Researcher: The target is a bacterial dodecin domain-containing protein, and the binder is a 75-residue minibinder.

Target: MPIARVTELSATSDQSFEDAINQGVSRATNTLRNVESAWIKDMNVMIENGNISAYKVNMAITFVLEEGEQPG

Starting binder: SPIDFDRLRRRLNRFLRRSTLSRAVKRQARRLFRSTRRLYRFLRRDGVSDAITRRTIDEALRILVAFIRSSLAAQ

Predicted structure:
């Protein structure tokens, strides 16, 4: 029986929330095997001198562990 | 002009009540809405211009709508 695990990551972009989401999903798929879903937990910005300097998205990534695979 | 989050919340809740979305998906949609409202308050408190604030909130709302549309398509 496969085991699903959830891990959290955050991604930032100096362009937009959409770009931050794309970067986060890309990092998840490059790091984890069998990514099943990504859910956005929160959206924040970083502010510098009254301007937005970064868009940040916190994500929960669900992935499936194969037999004998280590989390991580 | 200020964004009327009370009206948006009522429209969202009415839509979700009428939809066939799962309870988990409805909770996530409401969570994203609250995150957007907190973001709006933060931007206004810190003196970000109305134009930048509007564009930023509009993007966050588009992400919420995309989540809902994607979740409906998956049923």
């Amino acid at each position: 029986m496969p085991i699903a695990r959830v891990t959290e990551l955050s991604a930032t972009s100096d362009q937009s929330f959409e770009d931050a989401i794309n970067q986060g999903v890309s990092r998840a798929t490059n790091t984890l095997r069998n990514v099943e879903s990504a859910w956005i937990k929160d959206m924040n910005v970083m502010i510098e001198n009254g301007n937005i300097s970064a868009y940040k998205v916190n994500m929960a990534i669900t992935f499936v562990l194969e037999e004998g695979e280590q989390p991580g | 002009s200020p964004i009327d989050f009370d009206r948006l919340r009522r429209r969202l809740n009415r839509f979700l009540r009428r939809s066939t979305l799962s309870r988990a998906v409805k909770r996530q949609a409401r969570r994203l809405f609250r995150s957007t409202r907190r973001l709006y308050r933060f931007l206004r408190r810190d003196g970000v211009s109305d134009a930048i604030t509007r564009r930023t909130i509009d993007e966050a709302l588009r992400i919420l709508v995309a989540f809902i549309r994607s979740s409906l398509a998956a049923q």

Where do they meet?

Modeller: The site includes a target strand from W39 to I47, nearby I52, and F17, E18 and I21 on a helix. All structures and binding outcomes here are computed, not measured.

Researcher: The first trial edits the binder from I to K at position 52 and L to F at position 61. True or false: affinity rises.

Modeller: False; predicted affinity falls. Binder I52 originally rests against target I52, while L61 has no stable contact. The variant cannot be placed reliably. Lysine may suit that hydrophobic spot poorly, though either edit could be responsible. The start remains the current lead.

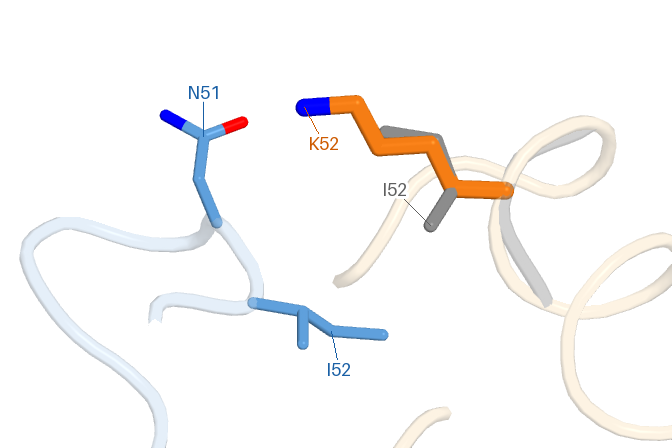
I to K at position 52, overlaid on the earlier pose, with the old side chain gray, the new orange, and target N51 and I52 blue. Dashes in these pictures mark polar contacts in a single prediction; a bond that most other predictions lack is treated as absent in the text.

Researcher: With E to R at position 59 and A to I at position 60, does it hold on as well?

Modeller: No, it is predicted to hold far less well, with no dependable pose. Binder E59 hydrogen-bonds to the backbone of target F17 and E18, and binder A60 meets target M43. Arginine probably cannot replace those bonds, and isoleucine may crowd the methionine.

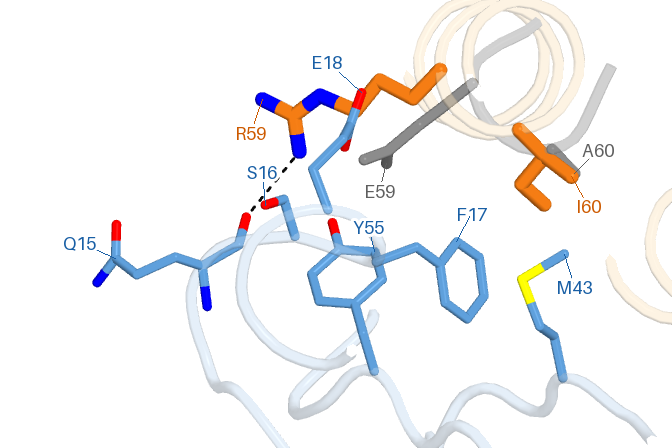
E to R at position 59 and A to I at position 60, with target F17, E18 and M43.

Researcher: Where does E to R at position 59 stand when paired with A to Q at position 66?

Modeller: Behind the current lead in predicted binding, and its placement is uncertain. Binder A66 has no lasting contact, so suspicion falls on losing E59. A carboxylate suits the exposed backbone amides at a helix's start.

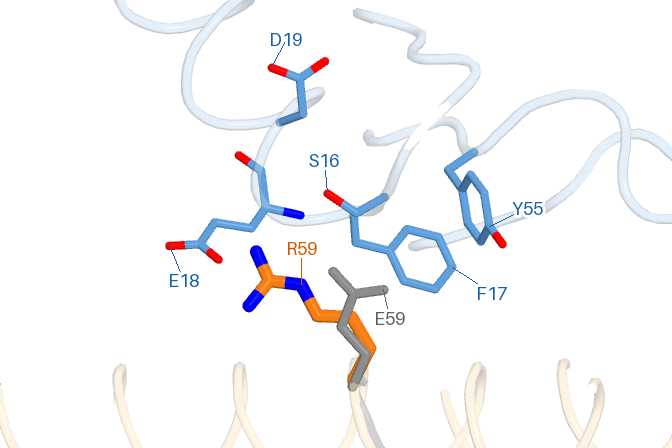
E to R at position 59, overlaid on the earlier pose beside target S16, F17 and E18.

Researcher: Do Q to L at position 28 and G to F at position 47 tighten the grip?

Modeller: Seemingly not; the modelled grip loosens greatly, and no clear pose emerges. Binder Q28 lies against target W39 and hydrogen-bonds to the target I40 backbone, a bond leucine cannot make. Binder G47 only grazes target G50, but its loop may need glycine's flexibility.

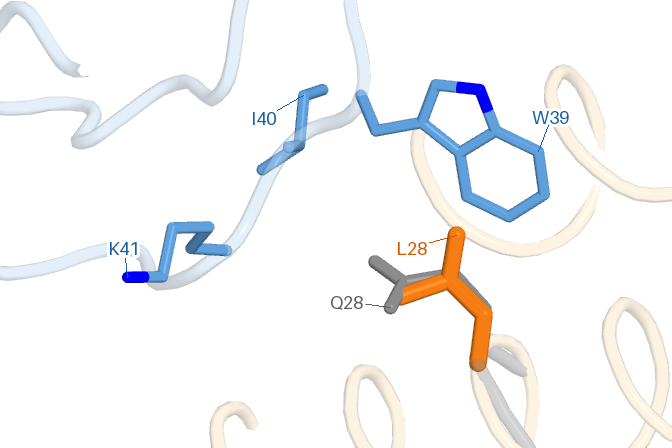
Q to L at position 28, overlaid on the earlier pose beside target W39, I40 and K41.

Researcher: Do Q to A at position 28 and T to I at position 36 make a stronger or weaker candidate?

Modeller: Much stronger, the prediction suggests, and both edits enter the current lead. Binder A28 still touches target W39 but gives up the backbone bond, which thus appears dispensable. Where binder T36 only brushed target M43, I36 packs against it, as binder L32 now does. Better burial of that methionine plausibly explains the gain.

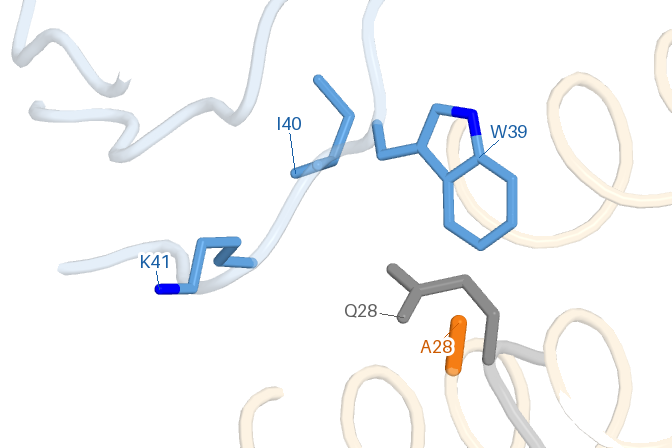
Q to A at position 28, with target W39, I40 and K41.

Researcher: True or false: L to F at position 32 with S to D at position 35 boosts affinity.

Modeller: False; computed affinity drops sharply, leaving no trustworthy pose. Binder L32 fits against target I40 and M43, and binder S35 hydrogen-bonds to target D42 and the M43 backbone. Aspartate probably repels D42, and phenylalanine may be too bulky.

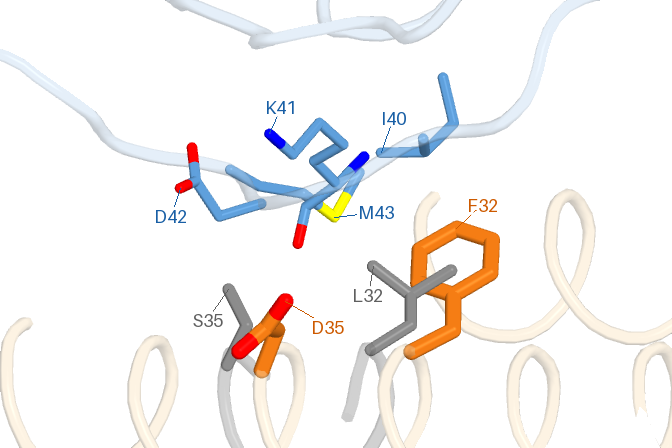
L to F at position 32 and S to D at position 35, with target I40, D42 and M43.

Researcher: Does it hold as well with E to R at position 59 and A to G at position 60?

Modeller: No, its expected hold is far weaker and its pose unresolved. The glutamate that bonds to the target helix is gone again, while glycine removes the methyl group touching target M43 and may destabilize the binder helix.

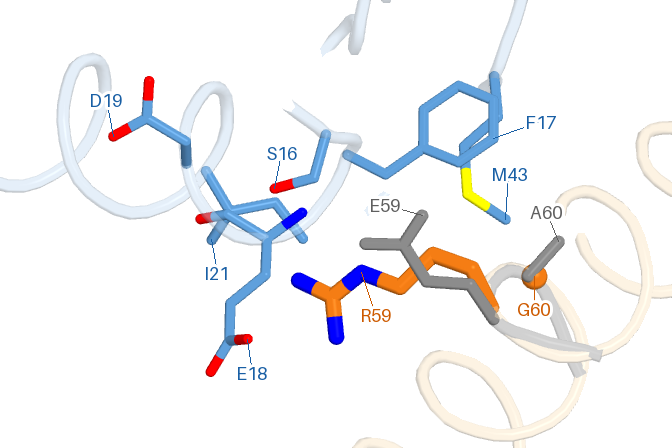
E to R at position 59 and A to G at position 60, overlaid on the earlier pose beside target F17, E18 and M43.

Researcher: Where do A to S at position 24 and L to S at position 32 leave it?

Modeller: Behind the current lead, by prediction. Position 24 loses its faint touch on target W39, though binder R31 now reaches that ring. Binder S32 hydrogen-bonds to the target I40 backbone, apparently a poor trade for leucine's packing against I40 and M43.

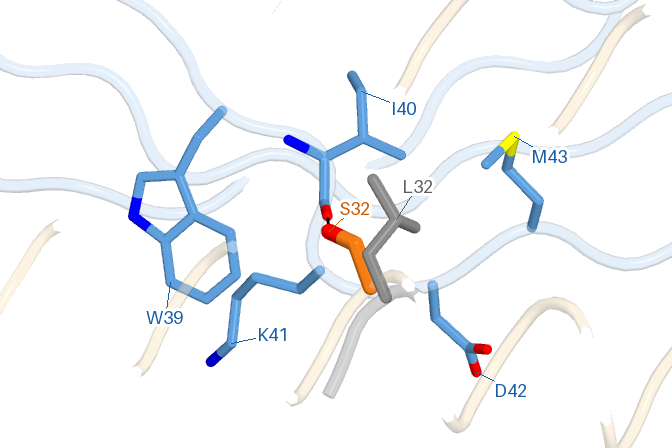
L to S at position 32, with target W39, I40 and M43.

Researcher: Is the grip tighter with I to Y at position 52 and E to Q at position 59?

Modeller: Seemingly not; the predicted grip is much looser, and the binder sits differently. Its Y52 meets target W39 and bonds to the I40 backbone, while its Q59 lies against target D42 and M43. Both positions have left their former partners, target I52 and the helix start, and the new contacts apparently fail to compensate.

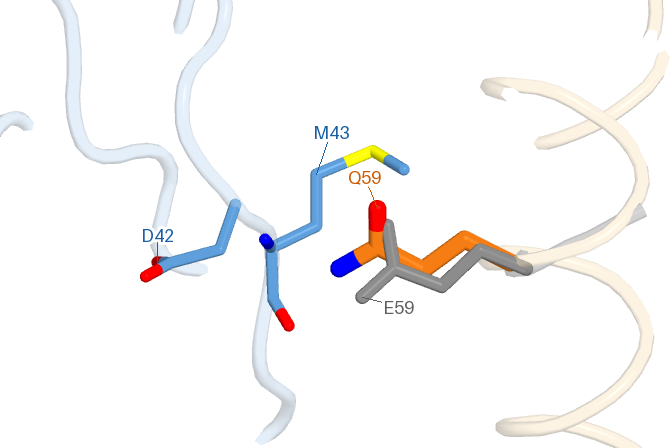
E to Q at position 59, with the old binder overlaid on the new pose beside target D42 and M43.

Researcher: Stronger or weaker with I to T at position 36 and D to Y at position 46?

Modeller: Much weaker, as modelled. Binder Y46 makes fuller contact with target I47 than aspartate did, but T36 only skims target M43. That supports a role for I36, although neither edit is tested alone.

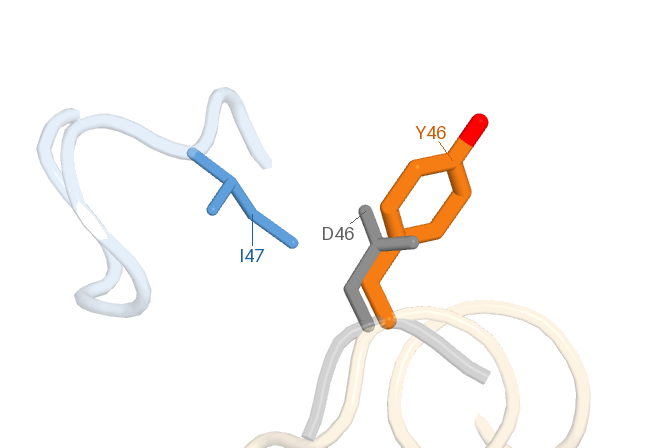
D to Y at position 46, with target I47.

Researcher: True or false: A to T at position 24 with I to V at position 63 raises affinity.

Modeller: False; predicted affinity falls steeply. Binder I63 spans target F17, I21 and M43, whereas the shorter valine misses F17. Binder T24 gains packing against target W39, and binder A60 against F17, yet these seem unable to replace isoleucine's reach.

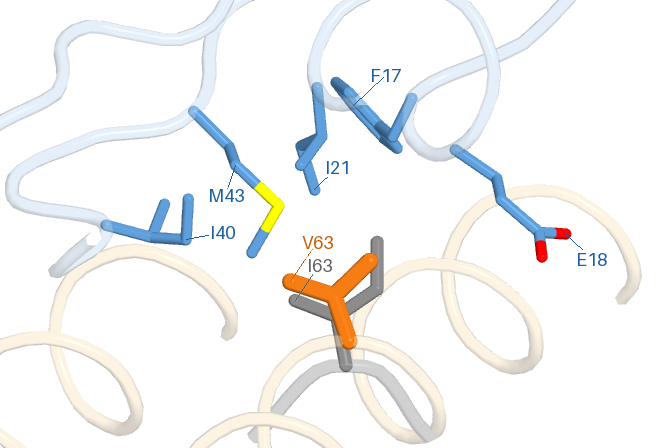
I to V at position 63, with target F17, I21 and M43.

Researcher: Does it hold equally well with L to M at position 32 and S to L at position 35?

Modeller: No, the computed hold is far poorer. Binder L35 still touches target D42 but lacks serine's hydrogen bonds, and binder M32 keeps target I40 but not M43. Binder I36 and I63 also lose M43, and binder L39 loses target N44, suggesting that the disturbance spreads.

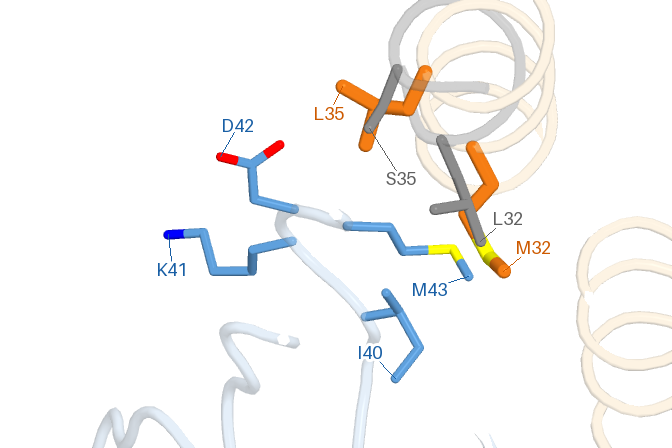
S to L at position 35 and L to M at position 32, with target I40, D42 and M43.

Researcher: Where does it stand with T to E at position 56 and I to F at position 63?

Modeller: Far behind the current lead in the predictions, without a reliable pose. Binder T56 nestles against target F17 and I52, an awkward place for a charge. A rigid ring at position 63 may also overfill the space beside target I21 and M43.

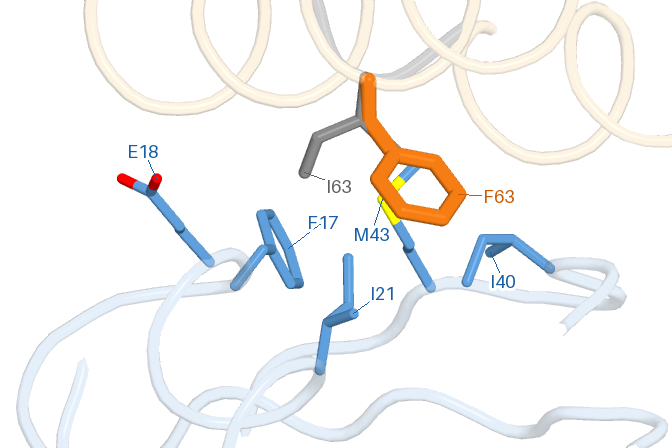
I to F at position 63, overlaid on the earlier pose beside target F17, I21 and M43.

Researcher: Do L to V at position 39 and E to P at position 59 tighten its hold?

Modeller: Seemingly not; the modelled hold weakens greatly and the pose changes. Binder L39 touches target F17, N44 and V45, whereas V39 meets F17, E18, I21 and M43. Binder P59 makes no stable contact. Proline cannot supply glutamate's hydrogen bonds and may kink the helix.

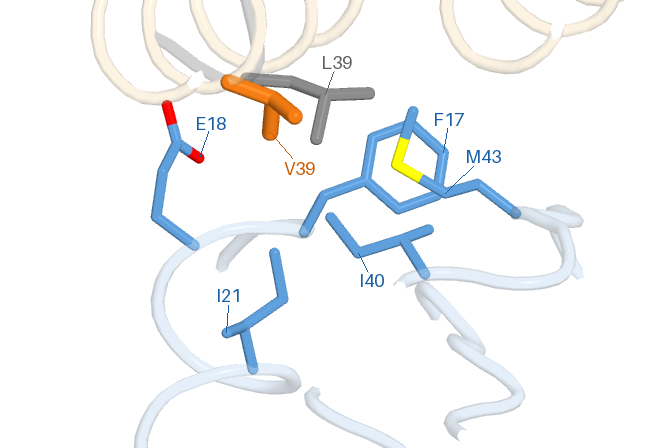
L to V at position 39, with the old binder overlaid on the new pose beside target F17, E18, I21 and M43.

Researcher: Is it stronger or weaker with P to A at position 2 and S to A at position 71?

Modeller: Weaker, according to the prediction. Neither position touches the target consistently before or after, so the contacts do not explain this.

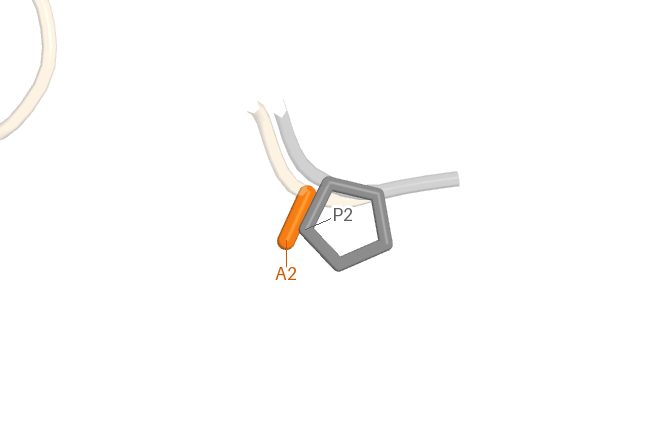
P to A at position 2, with no target residue close enough to draw.

Researcher: True or false: L to I at position 32 with E to R at position 59 improves affinity.

Modeller: False; expected affinity is far lower. Binder I32 retains target I40 but loses M43. Binder R59 lacks the backbone bonds and merely grazes target Q15 and Y55. Binder I63 picks up target E18, while binder L43 loses target I52. Both edits plausibly contribute.

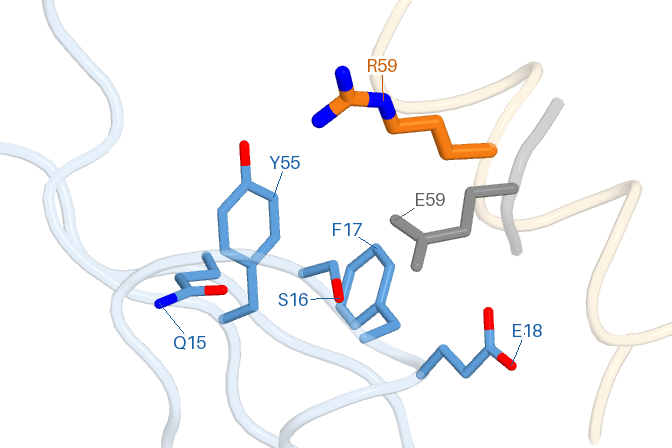
E to R at position 59, with target Q15, F17, E18 and Y55.

Researcher: With S to D at position 1 and F to K at position 42, does it hold as well?

Modeller: Yes, and it is predicted to hold far better, so both edits join the current lead. Binder F42 lay against target V45 and I47. K42 keeps the I47 contact and adds hydrogen bonds to target N44 and the V45 backbone. Lysine's hydrocarbon stem and amino tip seem to suit this mixed surface. Position 1 has no stable contact either way, though its contribution cannot be excluded.

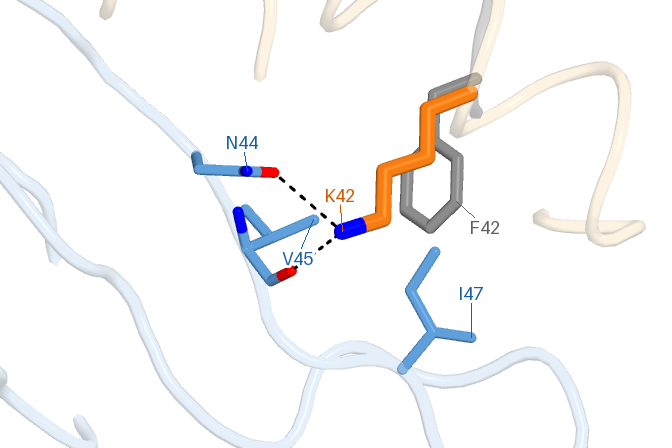
F to K at position 42, with target N44, V45 and I47.

Researcher: Where do K to A at position 42 and E to Q at position 59 put it?

Modeller: Far behind the current lead in computed binding. Alanine loses lysine's bonds and packing. Binder Q59 still touches target F17 and bonds to its backbone, but no longer to that of E18. Either loss could matter.

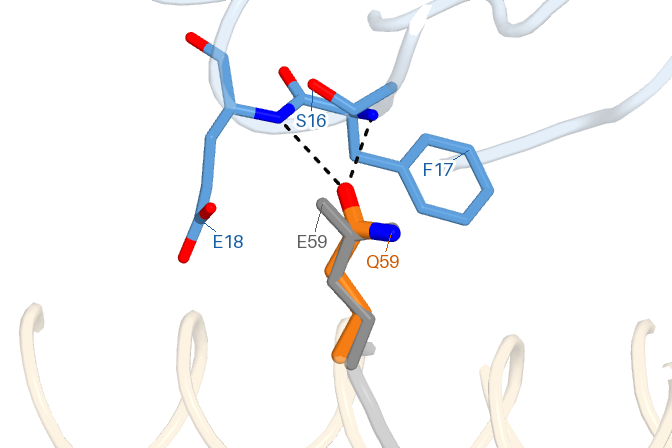
E to Q at position 59, with target S16, F17 and E18.

Researcher: Which design is best overall?

Modeller: The one carrying S to D at position 1, Q to A at position 28, T to I at position 36 and F to K at position 42. It is predicted to bind far better than the start, with a confidently modelled interface.

Final binder: DPIDFDRLRRRLNRFLRRSTLSRAVKRAARRLFRSIRRLYRKLRRDGVSDAITRRTIDEALRILVAFIRSSLAAQ

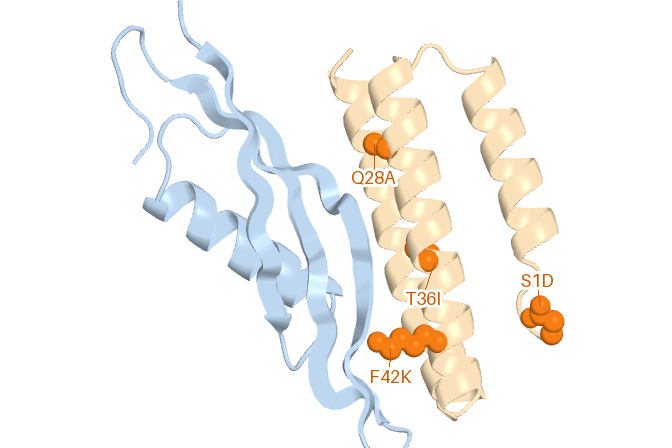
The whole final complex, with the target pale blue, the binder pale orange, and side chains that differ from the start as orange spheres.

Researcher: What does this target want from a binder?

Modeller: The predictions favor closely fitted hydrophobic side chains around target M43 and F17, supplied by binder L32, I36, L39, A60 and I63. At the flanks, binder V25, A28 and F67 cover target W39, while binder L43, I52 and T56 cover target I52.

They also favor well-placed polar groups on the binder: glutamate at 59 for the start of the target helix, a small serine at 35 for target D42 and the M43 backbone, and lysine at 42 for target N44 and the V45 backbone. Binder R38 adds a salt bridge to D42.

Because the edits come in pairs, individual preferences remain inferences. Still, the predictions argue against replacing E59, putting a charge at 52 or 56, placing an acidic or bulky residue at 35, or changing the size or shape of the hydrophobic side chains at 32, 36 and 63.